# Shaping a minibinder for an Actinophytocola DUF3558 protein

The starting design is a 64-residue minibinder that lays three strands and a loop against a DUF3558 domain-containing protein from Actinophytocola. All structures and binding effects described here are computed, and none has been measured.

Target, possibly one domain of the protein: MRRLLLVTGLLLTAGCTATENGTPTTGDQPTTTTTTTTTTTAETQIRPRDIDMAGVDVCGLVAALPLTTFGLDQRPPTGGESTSFPGSRDCFANGIAANLGLTLVAVVDEGAADYADGANAEVSVTEVDGFPLHVLKPPVPDSCFGALDVADGQMLYVNYGLSAPGEQPVTPQATLCERVPRIAAAALAQL

Starting binder: MLKVVYAYYGLDPRGKLYIYVQVENEDGIIKRYSKETTNPNVDEELKLFKGKEVDEEEVKEFFK

Residues numbered up to 64 below are the binder's, and higher numbers are the target's. On the first strand, Tyr6 and Tyr8 rest against the target loop around Ser163. The binder's loop sets Pro13 against Tyr115, Leu136 and Phe145. Gln22 on the second strand meets Phe92, while the third strand, through Ile30 and Ser34, hydrogen-bonds to Thr78 and Thr83.

Each mutant is compared with the baseline, the best design so far.

## 1. p.Leu11Arg + p.Pro13Ser

What happens when two nonpolar residues turn polar in p.Leu11Arg + p.Pro13Ser?

The mutant is expected to be a much weaker binder and is dropped. Ser13 keeps the backbone hydrogen bond to target Asn120, but trades proline's packing against Tyr115 for a hydrogen bond. Arg11, like leucine, only grazes the target. This hydrophobic patch probably prefers the proline ring, though neither mutation is isolated.

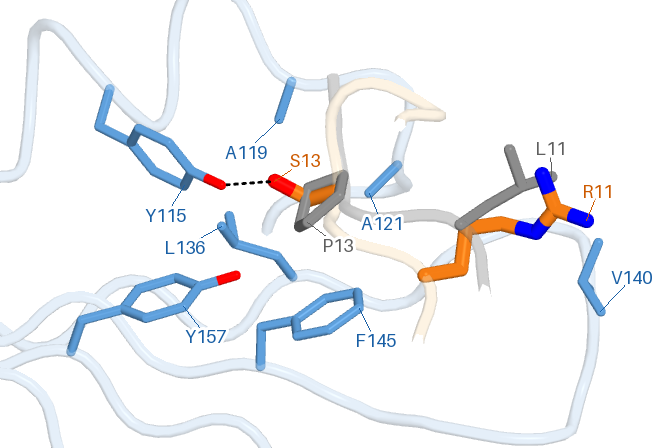
Mutations p.Leu11Arg + p.Pro13Ser, with old side chains gray and new ones orange, near target Tyr115, Leu136 and Phe145 in blue. Here and below, any dashes link polar atoms that lie close in one sampled model; only those that persist from model to model count as bonds in the text.

## 2. p.Arg14Lys + p.Gln22Asn + p.Lys31Arg

Do the conservative swaps p.Arg14Lys + p.Gln22Asn + p.Lys31Arg matter?

A stronger binder is expected, and all three enter the baseline. Lys14 gives up the salt bridge to target Glu110 and bonds to the backbone of Tyr115 and Asp117. Asn22 preserves glutamine's contacts. Where Lys31 merely brushed Thr78, Arg31 lies against it and hydrogen-bonds to the Gly79 backbone, one plausible source of the gain.

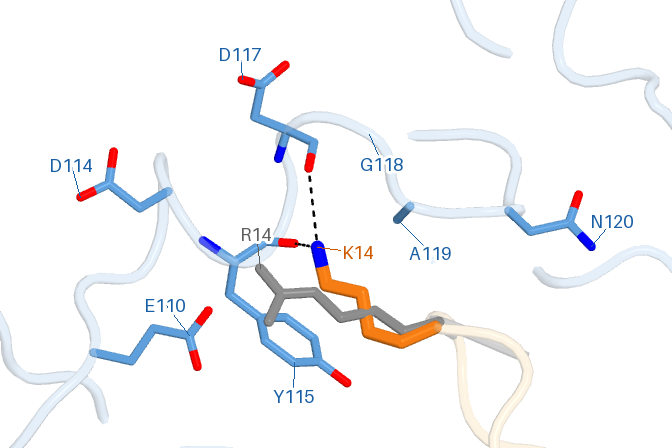
Mutation p.Arg14Lys beside target Glu110, Asp114, Tyr115 and Asp117.

## 3. p.Ile30Leu + p.Arg32Ile

How does the third strand take p.Ile30Leu + p.Arg32Ile?

This is expected to be a far weaker binder, so the baseline stands. Leu30 still meets target Asn94 and Ile96, but loses Gln74 and the backbone hydrogen bond to Thr78. Ile32 keeps Phe92 but cannot bond to Thr103. Isoleucine's beta branch at position 30 may help hold the strand in place.

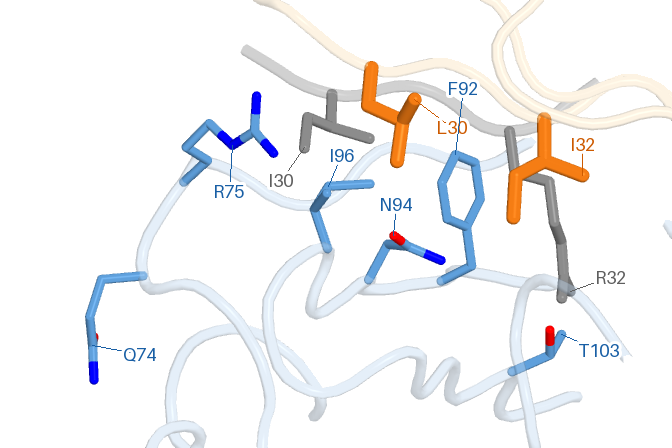
Mutations p.Ile30Leu + p.Arg32Ile near target Gln74, Phe92, Ile96 and Thr103.

## 4. p.Tyr8His + p.Arg31Met

What follows from p.Tyr8His + p.Arg31Met?

The expectation is a weaker binder, and neither is kept. His8 stays against target Pro165 and bonds to the Ser163 backbone. Met31, lacking arginine's hydrogen-bond donors, loses Gly79 and only skims Thr78. Binder Asn22 and Ile30 also shed contacts, and together these losses may outweigh the new bond.

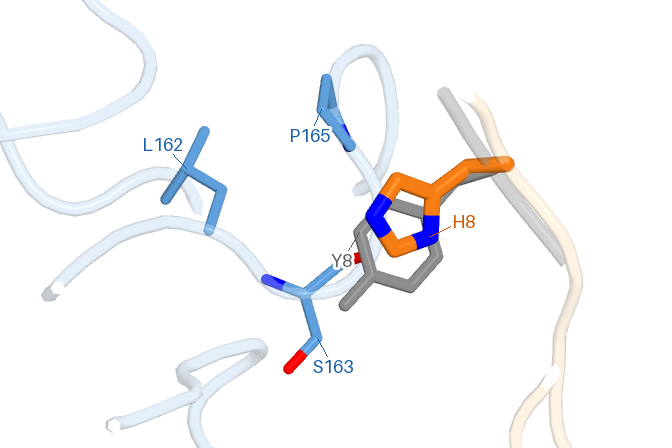
Mutation p.Tyr8His beside target Leu162, Ser163 and Pro165.

## 5. p.Gly10Gln + p.Arg32Gln

What do two glutamines, p.Gly10Gln + p.Arg32Gln, do?

They are expected to make a stronger binder and are carried forward. Gly10 had no lasting contact, whereas Gln10 reaches target Phe145 and hydrogen-bonds to Asn159. Gln32 keeps Phe92 but loses the Thr103 bond, and the pose shifts. The added reach at position 10 may contribute, although the mutations are tested together.

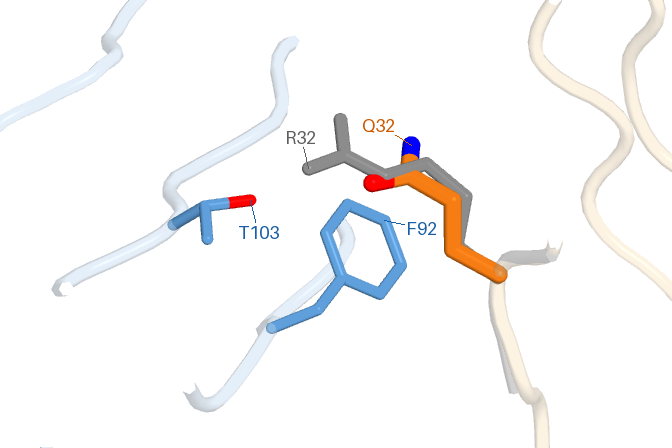
Mutation p.Arg32Gln beside target Phe92 and Thr103.

## 6. p.Tyr6Ser

What is the effect of removing an aromatic ring with p.Tyr6Ser?

The mutant is expected to be a stronger binder and becomes the baseline. Tyrosine lay against target Asn94, Ser163 and Ala164 and bonded to the Ile96 backbone. Serine retains Ala164 and bonds to the Ser163 backbone as the pose shifts. A small polar side chain seems to let the sheet settle better.

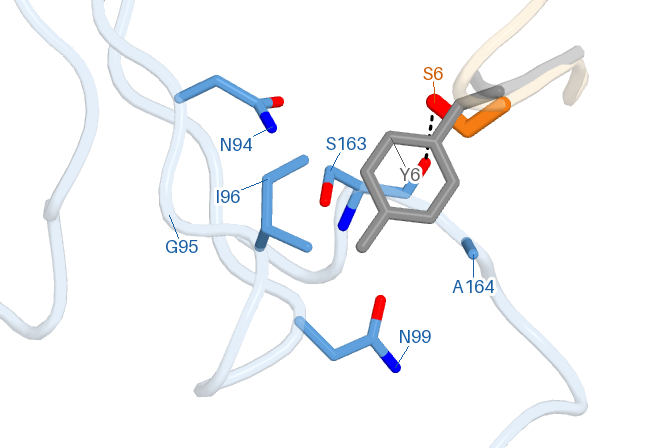
Mutation p.Tyr6Ser among target Asn94, Ile96, Ser163 and Ala164.

## 7. p.Leu46Ile

Does p.Leu46Ile, in the binder's helix, make a difference?

Binding is expected to stay about the same, and leucine remains. Neither side chain engages the target steadily. Binder Asn22 loses its hydrogen bond to Asn94 at little apparent cost.

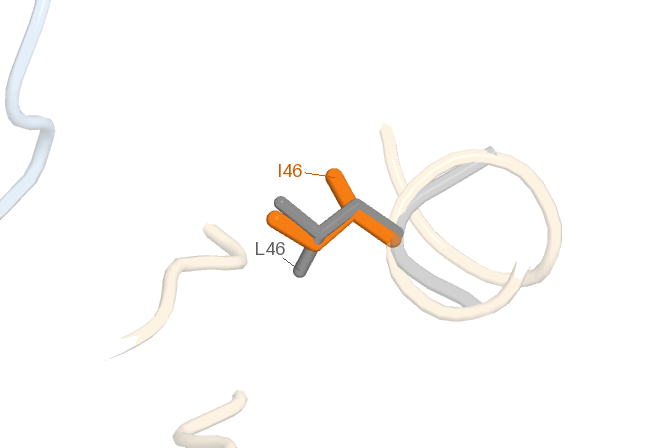
Mutation p.Leu46Ile, with no target residue close enough to draw.

## 8. p.Leu11Phe + p.Asp12Arg + p.Ile30Pro

How does the sheet respond to p.Leu11Phe + p.Asp12Arg + p.Ile30Pro?

A much weaker binder is expected, and the mutant is discarded. It cannot be placed reliably, so its contacts are unknown. Leu11 and Asp12 were peripheral, but Ile30 supplied packing and a backbone bond to target Thr78. Proline lacks a backbone NH and could distort that strand.

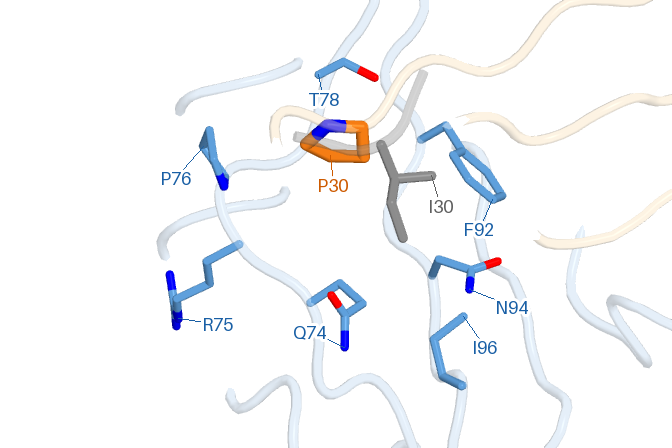
Mutation p.Ile30Pro laid onto the earlier pose, near target Gln74, Thr78 and Ile96.

## 9. p.Pro13Trp + p.Arg31Leu

Where does p.Pro13Trp + p.Arg31Leu lead?

It is expected to give a far weaker binder, leaving the baseline unchanged. No dependable pose emerges. Tryptophan may be too bulky for proline's place beside target Tyr115, and leucine cannot reproduce arginine's bond to Gly79.

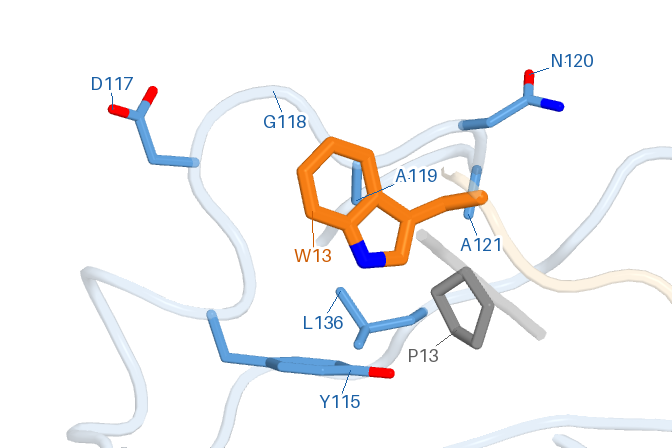
Mutation p.Pro13Trp laid onto the earlier pose, near target Tyr115, Asn120 and Leu136.

## 10. p.Leu11Ile

What comes of moving a methyl branch with p.Leu11Ile?

The mutant is expected to be a comparable binder and is not adopted. Leucine brushed target Asn120 and Phe145, and isoleucine brushes only Phe145. Such light contact probably leaves little to gain or lose.

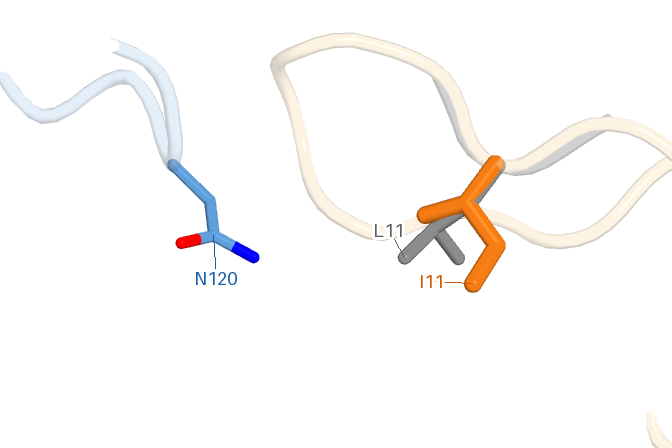
Mutation p.Leu11Ile beside target Asn120.

## 11. p.Asn22Tyr + p.Ile30Met + p.Ser34Thr

How does p.Asn22Tyr + p.Ile30Met + p.Ser34Thr fare?

It is expected to be a much weaker binder and is set aside. Tyr22 lies against target Phe92 and Asn94 without asparagine's hydrogen bond. Met30 loses isoleucine's packing and backbone bond to Thr78, while Thr34 touches Thr83 without serine's hydrogen bonds. A loosened third strand is a likely cause.

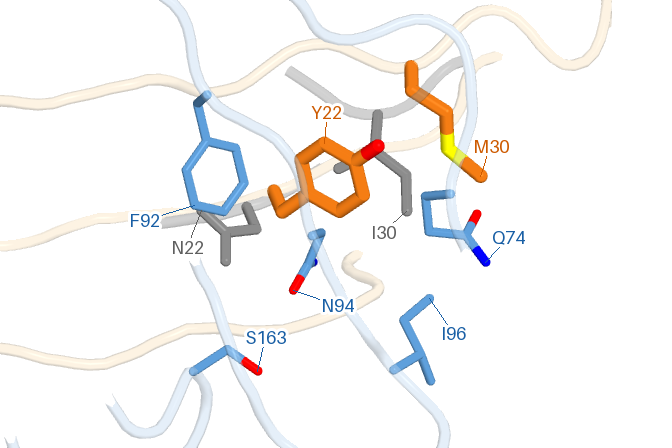
Mutations p.Asn22Tyr + p.Ile30Met near target Gln74, Phe92, Asn94 and Ile96.

## 12. p.Ser6Gly + p.Pro13Tyr + p.Gly28Arg

What results from p.Ser6Gly + p.Pro13Tyr + p.Gly28Arg?

A far weaker binder is expected, and none is retained. The binding arrangement is uncertain. Glycine removes serine's hydroxyl near target Ser163, Arg28 adds bulk where glycine grazed Gln74, and Tyr13 may crowd the patch that proline fitted.

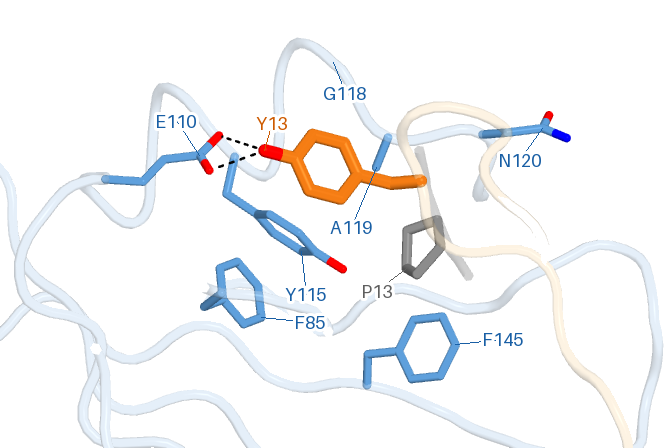
Mutation p.Pro13Tyr with target Tyr115, Asn120 and Phe145.

## 13. p.Ile29Ala + p.Ser34Leu + p.Lys35Arg

What does p.Ile29Ala + p.Ser34Leu + p.Lys35Arg do along the third strand?

The mutant is expected to be a weaker binder, so the baseline holds. Ala29 scarcely reaches target Pro76, where isoleucine rested. Leu34 replaces hydrogen bonds to Thr83 with packing, and position 35 stays marginal. New contacts with target Arg75, including a salt bridge from Glu24, apparently fail to compensate.

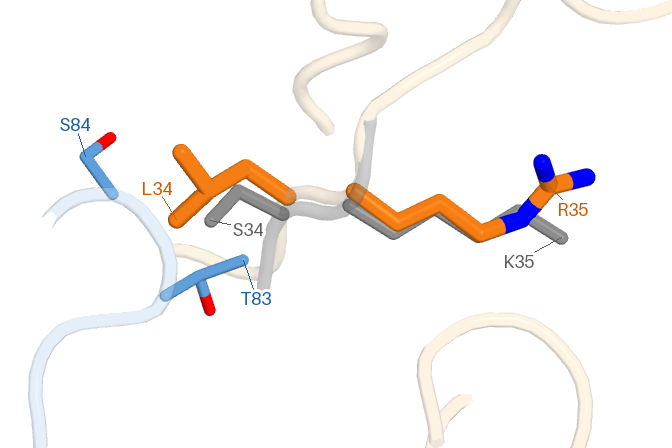
Mutations p.Ser34Leu + p.Lys35Arg beside target Thr83 and Ser84.

## 14. p.Pro40Glu + p.Asn41Lys + p.Glu53Ile

What happens with p.Pro40Glu + p.Asn41Lys + p.Glu53Ile, away from the interface?

The result is expected to be a stronger binder, and all three join the baseline. None of these positions contacts the target steadily before or after, and Asn22 loses its bond to target Asn94. The contacts do not explain the gain.

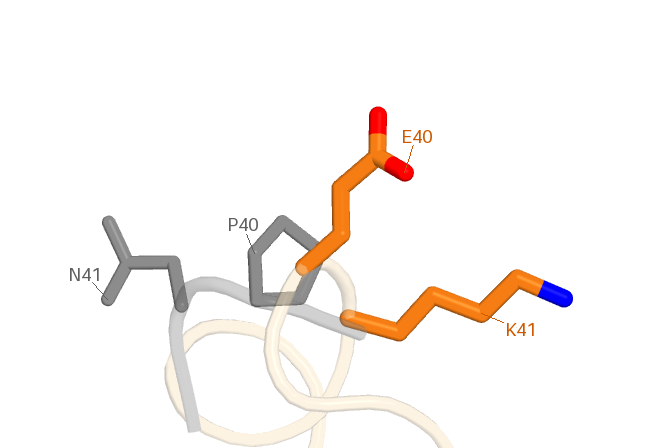
Mutations p.Pro40Glu + p.Asn41Lys, with no target residue close enough to draw.

## 15. p.Tyr18Lys + p.Asn22Gln

How does the second strand take p.Tyr18Lys + p.Asn22Gln?

This mutant is expected to be a much weaker binder and is not kept. Lys18 loses tyrosine's packing against target Thr83 and Ser84. The binder sits differently, with Gln22 meeting Thr78 instead of Phe92. Since glutamine suited the starting pose, losing the aromatic ring is the likelier cause.

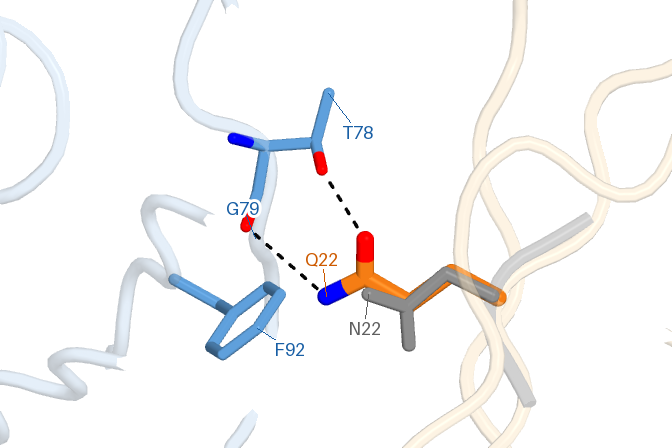
Mutation p.Asn22Gln, with the old binder laid onto the new pose, near target Thr78, Gly79 and Phe92.

## What this target wants from a binder

The best design is mutant 14, expected to be a far stronger binder than the start. It carries p.Tyr6Ser + p.Gly10Gln + p.Arg14Lys + p.Gln22Asn + p.Lys31Arg + p.Arg32Gln + p.Pro40Glu + p.Asn41Lys + p.Glu53Ile.

Final binder: MLKVVSAYYQLDPKGKLYIYVNVENEDGIIRQYSKETTNEKVDEELKLFKGKIVDEEEVKEFFK

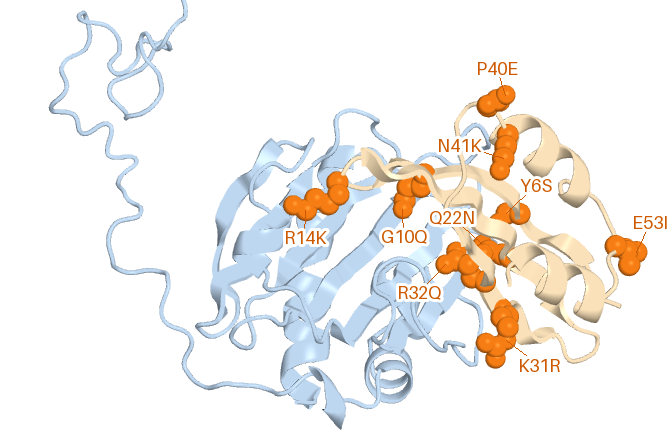
The final complex, with the target pale blue, the binder pale orange and side chains that differ from the start as orange spheres.

The predictions favor compact, nonpolar Pro13 against target Tyr115, Leu136 and Phe145, and beta-branched Ile30 against Gln74, Asn94 and Ile96. Every mutant replacing either is expected to be far weaker, though each also carries other mutations.

Around these anchors, they favor hydrogen bonding: small serines at 6 and 34 for target Ser163 and Thr83, a longer Gln10 for Asn159, and basic Lys14 and Arg31 for the target's backbone. Aromatic Tyr8 and Tyr18 and aliphatic Ile29 cover target loops, while Asn22 and Gln32 meet Phe92. Of these preferences, only Ser6 is tested alone.

The predictions argue against serine or bulky aromatics at 13, substitutions at 30, nonpolar residues at 31, larger ones at 34 and lysine at 18.